Interviewer: The target is a GNAT family N-acetyltransferase from Clavibacter.

Target sequence: MPHDADDRSSAVEEVRPPIAPGAPGWDDFVALTDVVNCAQSHDLGHDAFVWLPQELIADYADVAHVRKRLFAARVEGRIVGRGLLTTWLNDPATSDVAVSVLPEHRRGGIGRALRECVERIALDEGCRTLTGFTMHPAEANGIPIPSPTGIGAVGADDPSSRFAVDAGYRLGQTARTSALDTVAAAPTLAAHLESARRAAGDEYRVISWVDAAPDRLLDDLAVLHTRMSTDTPQGDLPQAEDPWDADRIREAEARRASAGRTGLTTAVEHVATGRLVGFTEIAVSPSGRRSDGHAYTYQQDTLVLAEHRGHRLGMLLKVENLRLLAREAPEADRVVTWNADENRPMLRVNEALGFRHVGTSGSWLRELGRAR

Starting minibinder: RRREFYVFVRLDAPSGFLFSFGFIFYYDDDDDDDDEDEFLKEISLRISLLVRFFYFVFGPVDVTVVIREIR

A model of the two together, with the target as the first chain:
């Protein structure tokens, strides 16, 4: 008979996040971050979503959008589990529940203890809807649980699926994460470039830059960002709904620089008019190689104006920007992107470049019902 | 019959990430009033889950949403 059958639930404690790296509580925060990273990397088989503690702590400074309550589970003084309750201040009847347990400490009731703790608090705070977010390997385990949106699925036997379903959550939607192995893709980039250059002909010219856009291109780039909000399969709508101007471009550039990130942009100019008609951007983090040996970068916005489609400009943009990446960040060997499933032309470009499905995220829901 | 909605979402993170997404939603107009309210709630839920995913991955985001019906 275990002496401390109840100690596991009493081993769950609320933790005050540190104010900054090195402040009181920092070592515990690093250990909590390690729990999440280890659990995700174990379940995914890669480090695309590993967060450095100094990156993650910034999330706890945001008191304008969320309230966060952080919990640790300990075994023999060592942090082995993490619970997080996030309440959205613009929708306080909804709270997000996150639970992570080191793989070697799973199946001992720690995950359930963390989950029940944060769920009880959410209920006491008036929450009516719980959400959860899970990460899944690309290869589903067991029978698929299809997304109710009709696009995507997770495996019923994925550990995260079993945990969510056993807790009464149901799948609400999925998102696919894809990544390009830039080393493996390099031999074929020349062929893609040659084919795309041939299709574009002399009517189009590319220009690339690092960080700040050239002043002469700033207004055109702002128009492209504006046009993203009006671009449809039937062509551009007559009115911009999310306007950009040169000042907003410069503000976005400053925010990226303040975060220590490098922006790599390629745009395409229509020679006859002298106007930009498409662009793509990659964000490069300062982090370097992760434990899996890879250095990750992140695909940002891409647009080709509808009236300039049919010239393979999407491929041209992406290949030229990958060549810029190879020059400016030679250690980076992964580009990560997320599927916007409704943008089929860009999906085909990504597939042709060799982007592969590397993970699926699940968004889960549990209605708490009218509890009395 | 079938109505089309374009939903544009832009996520602007103070951490230096900017993402834009376009979605097409279809609404089958078999039984109007209650179904339209439920449809709009489904769009809102999908957007909320997307925002929370990106908040989880990239931290705080400012969100712009535009919803339009296509005739």
């Amino acid at each position: 008979m275990p002496h401390d059958a109840d100690d596991r639930s009493s081993a769950v404690e609320e933790v005050r996040p540190p104010i900054a790296p090195g402040a009181p509580g920092w070592d515990d925060f690093v250990a909590l971050t390690d729990v999440v990273n280890c659990a995700q990397s174990h379940d995914l088989g890669h480090d695309a979503f590993v967060w450095l503690p100094q990156e993650l702590i910034a999330d706890y400074a945001d008191v304008a959008h969320v309230r966060k309550r952080l919990f640790a589970a300990r075994v023999e003084g060592r942090i082995v589990g993490r619970g997080l309750l996030t309440t959205w201040l613009n929708d306080p009847a909804t709270s997000d529940v996150a639970v992570s347990v080191l793989p070697e400490h799973r199946r001992g009731g720690i995950g359930r203890a963390l989950r029940e703790c944060v769920e009880r608090i959410a209920l006491d705070e008036g929450c009516r809807t719980l959400t959860g977010f899970t990460m899944h390997p690309a290869e589903a385990n067991g029978i698929p649980i299809p997304s109710p949106t009709g696009i995507g699925a997770v495996g019923a036997d994925d550990p995260s699926s079993r945990f969510a379903v056993d807790a009464g959550y149901r799948l609400g939607q999925t998102a696919r994460t894809s990544a390009l192995d830039t080393v493996a893709a390099a031999p074929t980039l020349a062929a893609h470039l040659e084919s795309a250059r041939r299709a574009a002909g002399d009517e189009y010219r590319v220009i690339s830059w690092v960080d700040a856009a050239p002043d002469r291109l700033l207004d055109d780039l702002a128009v492209l960002h504006t046009r993203m909000s009006t671009d449809t399969p039937q062509g551009d709508l007559p009115q911009a709904e999310d306007p950009w101007d040169a000042d907003r471009i410069r503000e976005a550039e400053a925010r990226r620089a303040s975060a220590g990130r490098t922006g790599l942009t390629t745009a395409v100019e229509h020679v006859a008019t002298g106007r930009l008609v498409g662009f793509t951007e990659i964000a490069v983090s300062p982090s370097g190689r992760r434990s899996d040996g890879h250095a990750y970068t992140y695909q940002q916005d891409t647009l080709v104006l509808a009236e300039h489609r049919g010239h393979r400009l999407g491929m041209l943009l992406k290949v030229e920007n990958l060549r810029l990446l190879a020059r400016e960040a030679p250690e980076a060997d992964r580009v990560v992107t997320w599927n916007a499933d409704e943008n089929r032309p860009m999906l085909r470009v990504n597939e042709a470049l060799g982007f592969r499905h590397v993970g699926t995220s699940g968004s889960w829901l549990r209605e708490l019902g009218r509890a009395r | 019959r079938r109505r089309e909605f374009y939903v544009f979402v832009r996520l602007d993170a103070p951490s230096g990430f900017l993402f834009s997404f376009g979605f097409i939603f279809y609404y089958d107009d078999d039984d109007d009033d209650d179904d339209e309210d439920e449809f709009l709630k489904e769009i809102s839920l999908r957007i909320s889950l997307l925002v929370r995913f990106f908040y989880f991955v990239f931290g705080p985001v400012d969100v712009t949403v535009v919803i339009r019906e296509i005739r």

Every structure and binding outcome here is a computed prediction, not a measurement.

The first step changes the binder's Tyr6 to Pro, Phe21 to Lys and Tyr55 to Phe. On the target, Tyr6 rests on Thr232, Phe21 grazes Ala340, and Tyr55 hydrogen-bonds to Asp62 while lying against Val66 and Trp88. Is affinity gained or lost?

Designer: The prediction is a loss, with no reliable placement of the binder. Proline may disrupt the first strand, and phenylalanine lacks the hydrogen-bonding hydroxyl, but the effects can't be separated. The starting design remains the incumbent, the best so far.

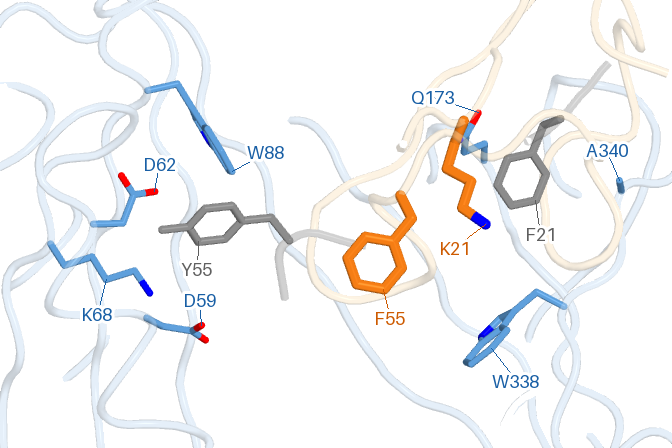
Tyr55 to Phe and Phe21 to Lys, overlaid on the earlier pose near target Asp62, Trp88 and Ala340, with old side chains gray, new ones orange and target residues blue. Here and below, any dashes link polar atoms that lie close in one sampled model; only those that persist from model to model count as bonds in the text.

Interviewer: Next come Arg10 to Gln, Arg46 to Asn and Tyr55 to Leu. Arg10 bonds to the target's His225 backbone and Asp242, Arg46 to its Gln173 backbone and Glu342, and Tyr55 to its Asp62. Does this variant bind less well?

Designer: Yes, less well in the model, and its position is uncertain. Neutral amides can't form the arginines' salt bridges, which may contribute.

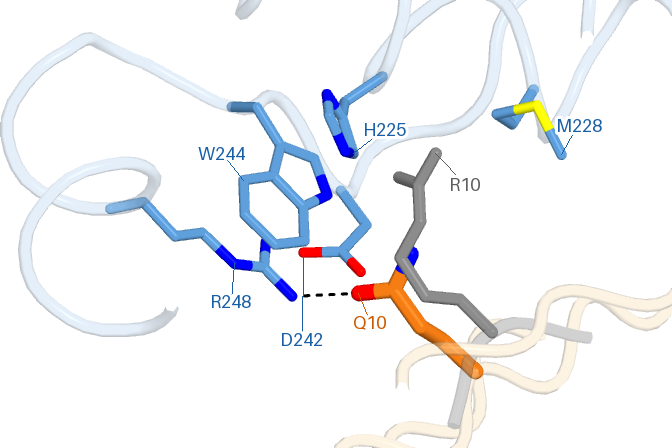
Arg10 to Gln, beside target His225, Asp242 and Trp244.

Interviewer: Does Arg68 to Lys reduce affinity? That third-strand arginine leans on the target's Leu237.

Designer: No, predicted affinity seems steady. Lysine keeps the charge and the Leu237 contact, so it probably does the same job. The incumbent stays.

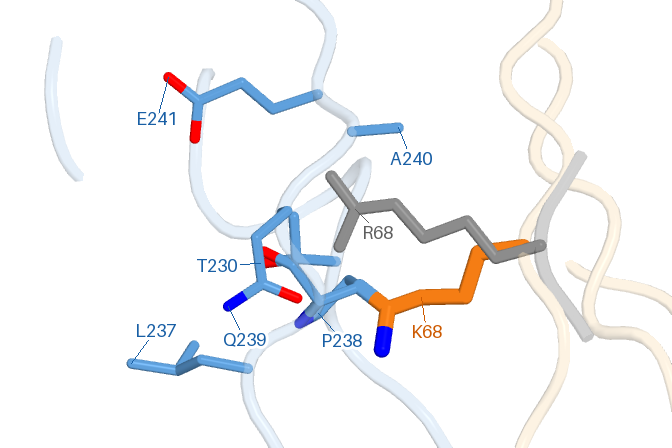
Arg68 to Lys, near target Leu237.

Interviewer: The binder's own Asp62, also in the third strand, has no lasting target contact. Does Asp62 to Leu gain or lose affinity?

Designer: Neither; modelled affinity is conserved. Leucine finds no steady partner either, which may be why. It isn't kept.

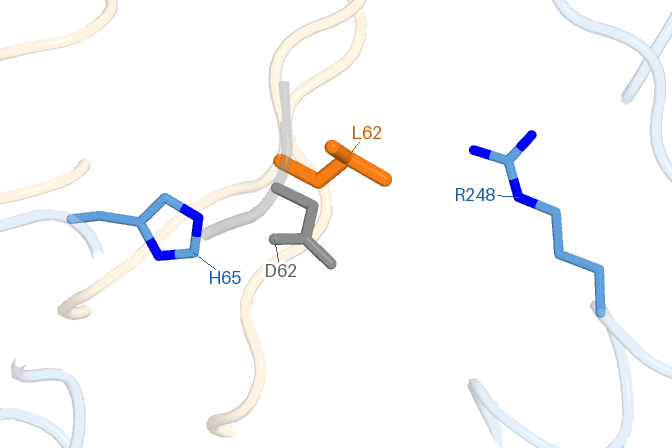
Binder Asp62 to Leu, with target His65 and Arg248.

Interviewer: Take Phe8 to Leu with Pro60 to Tyr. Phe8 lies against the target's Met228 and Ser229, and Pro60, in a loop, against its Asp62. Is binding poorer?

Designer: Yes, it's predicted to be poorer, and no dependable pose emerges. Leucine offers less surface, while tyrosine adds bulk and removes proline's constraint on the loop. Either could matter.

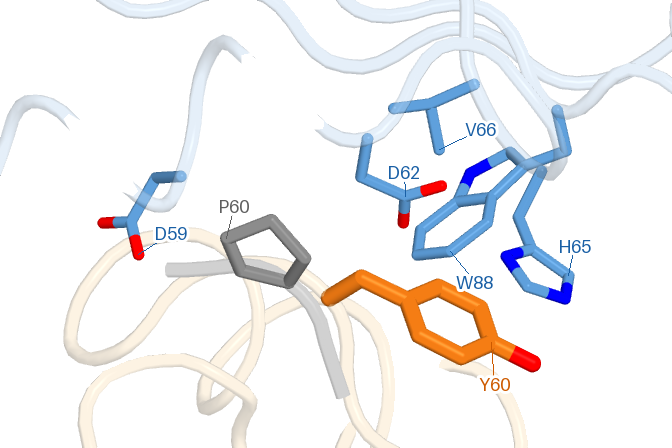
Pro60 to Tyr, near target Asp59, Asp62 and Trp88.

Interviewer: Pro14, in the loop between the first two strands, only brushes the target's Arg255. Does Pro14 to Ala reduce affinity?

Designer: No, computed affinity seems to increase, and this becomes the incumbent. Alanine also just brushes Arg255, and the binder's Phe23 loses its packing on target Glu342, so the contacts don't explain it. Perhaps the loop benefits from more freedom.

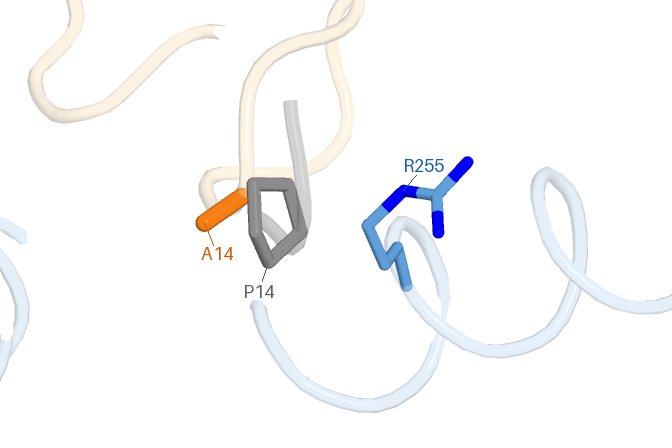
Pro14 to Ala, beside target Arg255.

Interviewer: Now Tyr6 to Met, Phe8 to Gln, Ile24 to Arg and Phe53 to Ala. On the target, Tyr6 meets Thr232 and Pro233, Phe8 covers Met228, Ile24 skims Gln234 and Glu342, and Phe53 sits against Phe133, Met135 and Ser361. Gain or loss?

Designer: A large predicted loss, without a trustworthy pose. Removing the rings at 8 and 53 plausibly leaves nonpolar target surface uncovered, though no substitution is isolated.

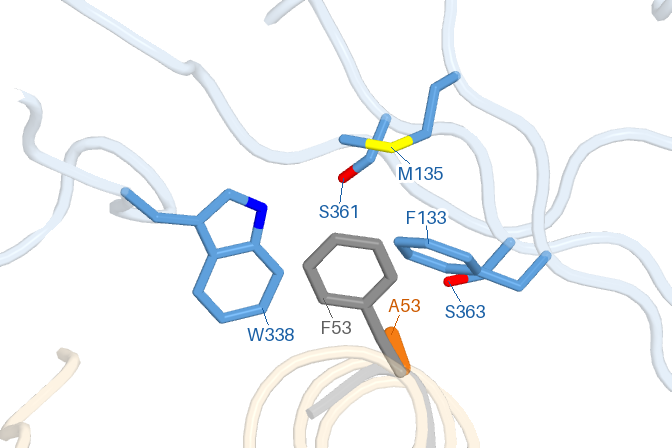
Phe53 to Ala, among target Phe133, Met135, Trp338 and Ser361.

Interviewer: What about Arg46 to Tyr with Ile70 to Tyr? In the incumbent, Arg46 touches the target's Thr149, bonds to its Gln173 backbone and pairs with Asp341. Ile70 rests on target Gln234. Does it bind less well?

Designer: Yes, the model has it binding less well. Tyr46 lies against Thr149 and Gln173 without the salt bridge or hydrogen bond, and Tyr70 moves to Thr232. Packing may be a poor exchange for arginine's bonds at this acidic patch.

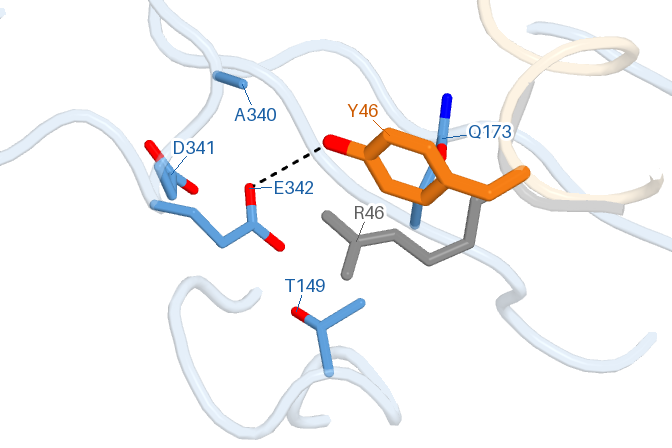
Arg46 to Tyr, near target Thr149, Gln173, Asp341 and Glu342.

Interviewer: This step combines Phe8 to Leu, Phe19 to Tyr, Phe56 to His and Pro60 to Ser. The old residues touch the target's Met228, Trp338, Phe133 and Asp62, respectively. Is affinity reduced?

Designer: Yes, predicted affinity seems to decrease, despite new hydrogen bonds to the target: Tyr19 to Gln299 and Gln300, His56 to Asp96, and Ser60 to Asp59. Leu8 still reaches Met228. Polar groups must give up water to bind, so these bonds may not repay their cost.

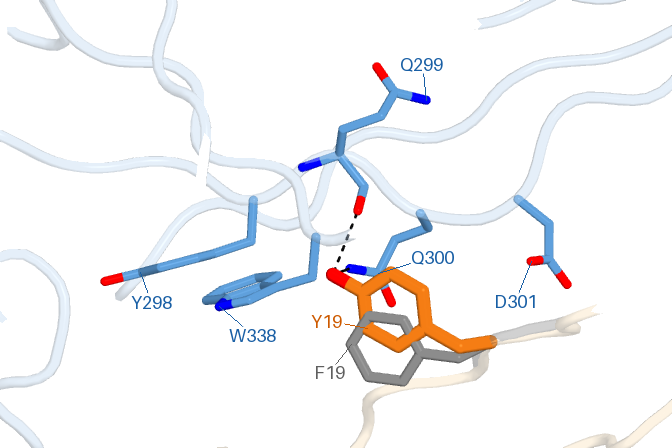
Phe19 to Tyr, beside target Gln299, Gln300 and Trp338.

Interviewer: Consider Phe8 to Tyr, Ser20 to Glu, Arg46 to Lys and Ile70 to Tyr. On the target, Phe8 and Ser20 share Met228, Ser20 hydrogen-bonds to Asp301, Arg46 pairs with Asp341, and Ile70 touches Gln234. Does affinity rise or fall?

Designer: It falls sharply in the prediction, and the binder can't be placed with confidence. One suspect is Glu20, which would put a larger, negative side chain beside the target's negative Asp301.

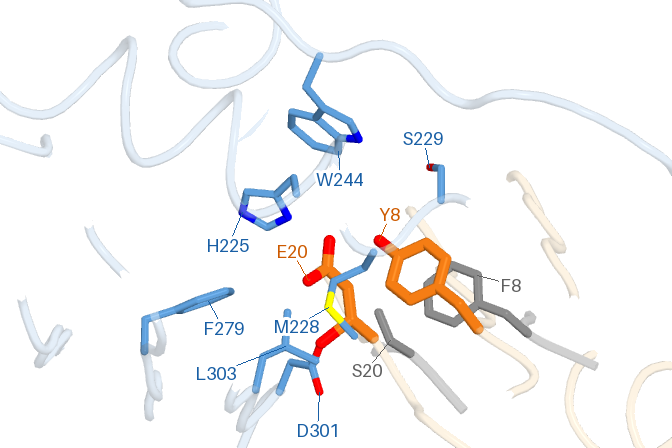
Ser20 to Glu and Phe8 to Tyr, near target Met228, Ser229 and Asp301.

Interviewer: Then Ser15 to Arg, Val57 to Leu and Arg68 to Asn. Ser15's backbone bonds to the target's Arg261. Val57 touches its Phe49 and bonds to Trp51. Arg68 bonds to its Ser229 backbone and leans on Thr230 and Leu237. Is binding weaker?

Designer: No, it's predicted to be stronger, so all three enter the incumbent. Arg15 adds packing on target Trp51 and a salt bridge to Asp59. The longer Leu57 also reaches Met135 and Trp338, and Asn68 bonds to the backbone of Gln239 and Ala240. Charge pairing and fuller nonpolar packing could both help.

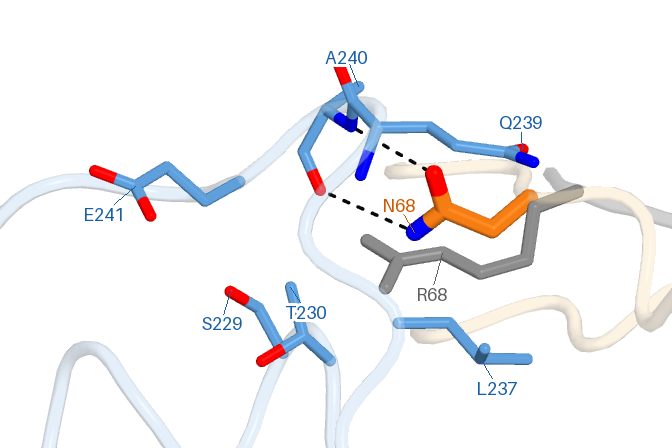
Arg68 to Asn, with target Ser229, Leu237, Gln239 and Ala240.

Interviewer: Do Tyr6 to Ile, Phe17 to Leu, Leu18 to Gln and Gly22 to Asn reduce affinity? Tyr6 touches the target's Asp231 and Thr232, and Phe17 its Trp51, Arg261, Ala283 and Tyr298. Leu18 rests on target Trp244 with a backbone bond to Gln300, while Gly22 hardly meets Ala340 and Glu342.

Designer: No, modelled affinity seems to increase, and all are carried forward. Ile6 keeps Thr232, Leu17 keeps Arg261 and Tyr298, Gln18 keeps the Gln300 bond, and Asn22 gains a backbone bond to Asp341. Packing partners are lost, so the contacts explain little. Isoleucine and asparagine might help set the strands' shape, but that is a guess.

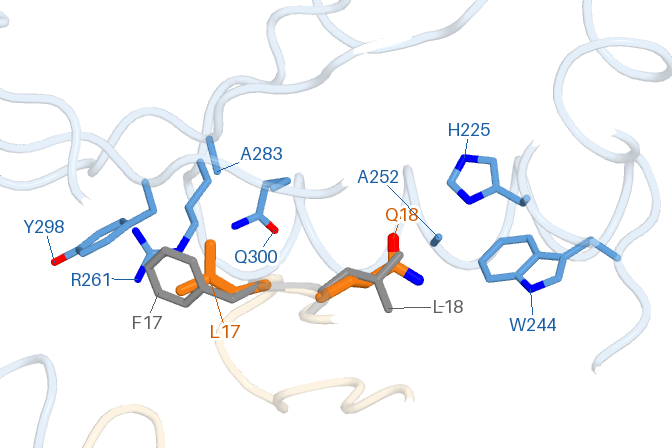
Phe17 to Leu and Leu18 to Gln, near target Trp244, Arg261, Tyr298 and Gln300.

Interviewer: Next, Asp12 to Glu and Phe23 to Leu. Asp12 now scarcely reaches the target's Arg248 and Arg255, and Phe23 lies on its Ala340. Gain or loss?

Designer: A predicted gain, making this the incumbent. Glu12 forms salt bridges with both arginines, while Leu23 only grazes Ala340 and Glu342. Glutamate's extra reach is a plausible cause, though it isn't isolated, and the binder's Arg46 also pairs with target Glu342 again.

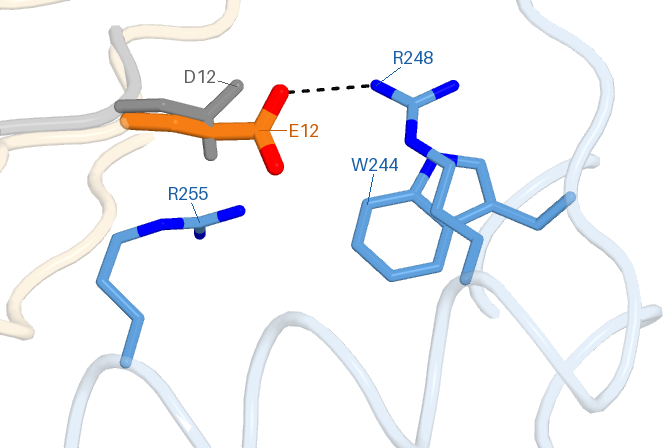
Asp12 to Glu, beside target Arg248 and Arg255.

Interviewer: And Leu17 to Val with Asn68 to Arg? Leu17 touches the target's Arg261 and Tyr298. Asn68 rests on its Pro238 and bonds to the Gln239 and Ala240 backbone. Does this bind less well?

Designer: Yes, less well by prediction. Val17 trades Tyr298 for Gln300, Arg68 bonds to the Ser229 and Thr230 backbone instead, and the binder's Glu69 loses its bond to target Gln239. Valine may be too short, or asparagine may hold that target loop better.

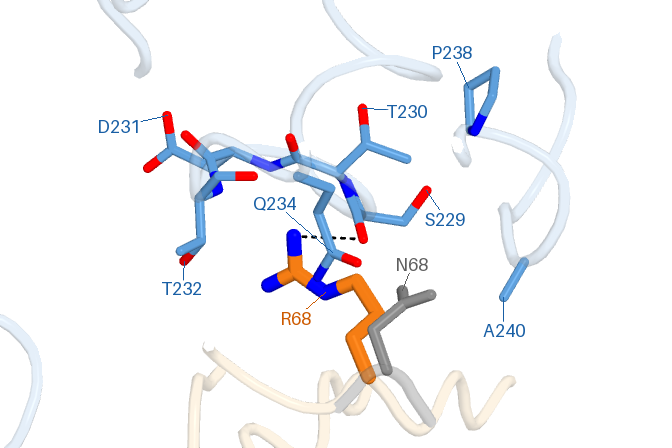
Asn68 to Arg, near target Ser229, Thr230, Pro238 and Ala240.

Interviewer: Ile24, in the second strand, rests on the target's Glu342. Does Ile24 to Pro reduce affinity?

Designer: No, computed affinity seems steady. Proline makes no lasting contact, suggesting that this packing contributes little. The incumbent keeps isoleucine.

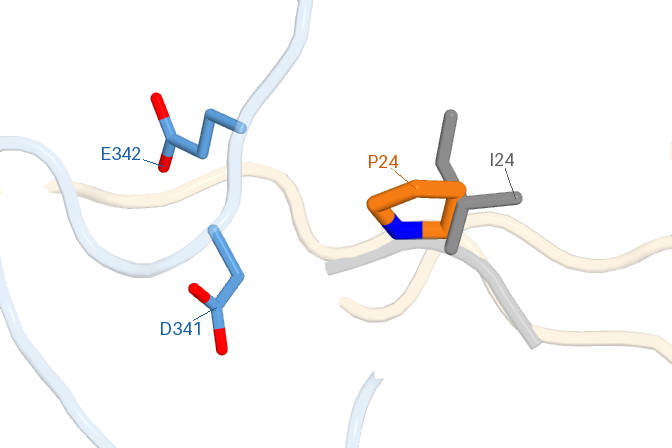
Ile24 to Pro, near target Asp341 and Glu342.

Interviewer: Which design comes out best overall?

Designer: The one completed by Asp12 to Glu and Phe23 to Leu. It also carries Ile6, Ala14, Arg15, Leu17, Gln18, Asn22, Leu57 and Asn68. It is predicted to bind far better than the start, with a confidently modelled interface.

Final sequence: RRREFIVFVRLEAARGLQFSFNLIFYYDDDDDDDDEDEFLKEISLRISLLVRFFYFLFGPVDVTVVINEIR

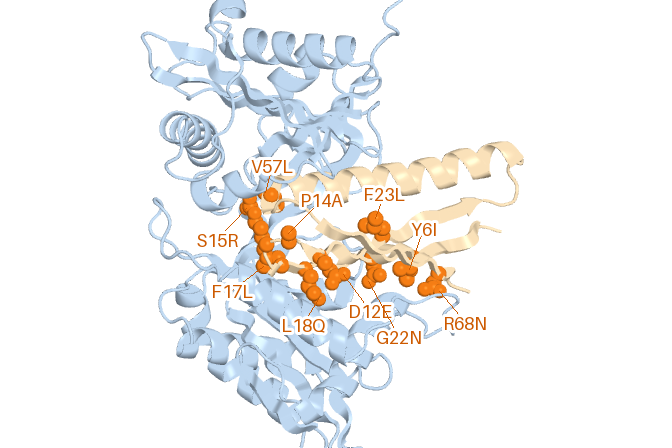
The whole final complex, with the target pale blue, the binder pale orange and side chains that differ from the start as orange spheres.

Interviewer: So what does this target want from a binder?

Designer: The predictions favor a nonpolar core of contacts. The binder's Phe19, Phe21, Phe53, Phe54, Leu57 and Phe58 gather around target Trp338, with Phe56 on Trp51 and Met135. Phe8 covers target Met228, and every variant replacing it fares worse, though always alongside other substitutions. Medium-sized aliphatic side chains suffice at binder positions 6 and 17.

Around that core, they favor opposite charges with enough reach. Binder Arg10 pairs with target Asp242, Glu12 with Arg248 and Arg255, Arg15 with Asp59, Arg46 with Glu342, and Arg52 with Asp91. Hydrogen bonds join binder Gln18 and Ser20 to target Asp301, Tyr55 to Asp62, and Asn68 to the backbone of Gln239 and Ala240.

They lean against an acid at binder position 20, shrinking Phe53, making the core more polar, or replacing Arg10, Arg46, Tyr55 or Pro60, although all these cautions come from combined substitutions. Positions 24 and 62 look tolerant, and the only substitution with a predicted gain on its own is Pro14 to Ala, in a loop that hardly meets the target.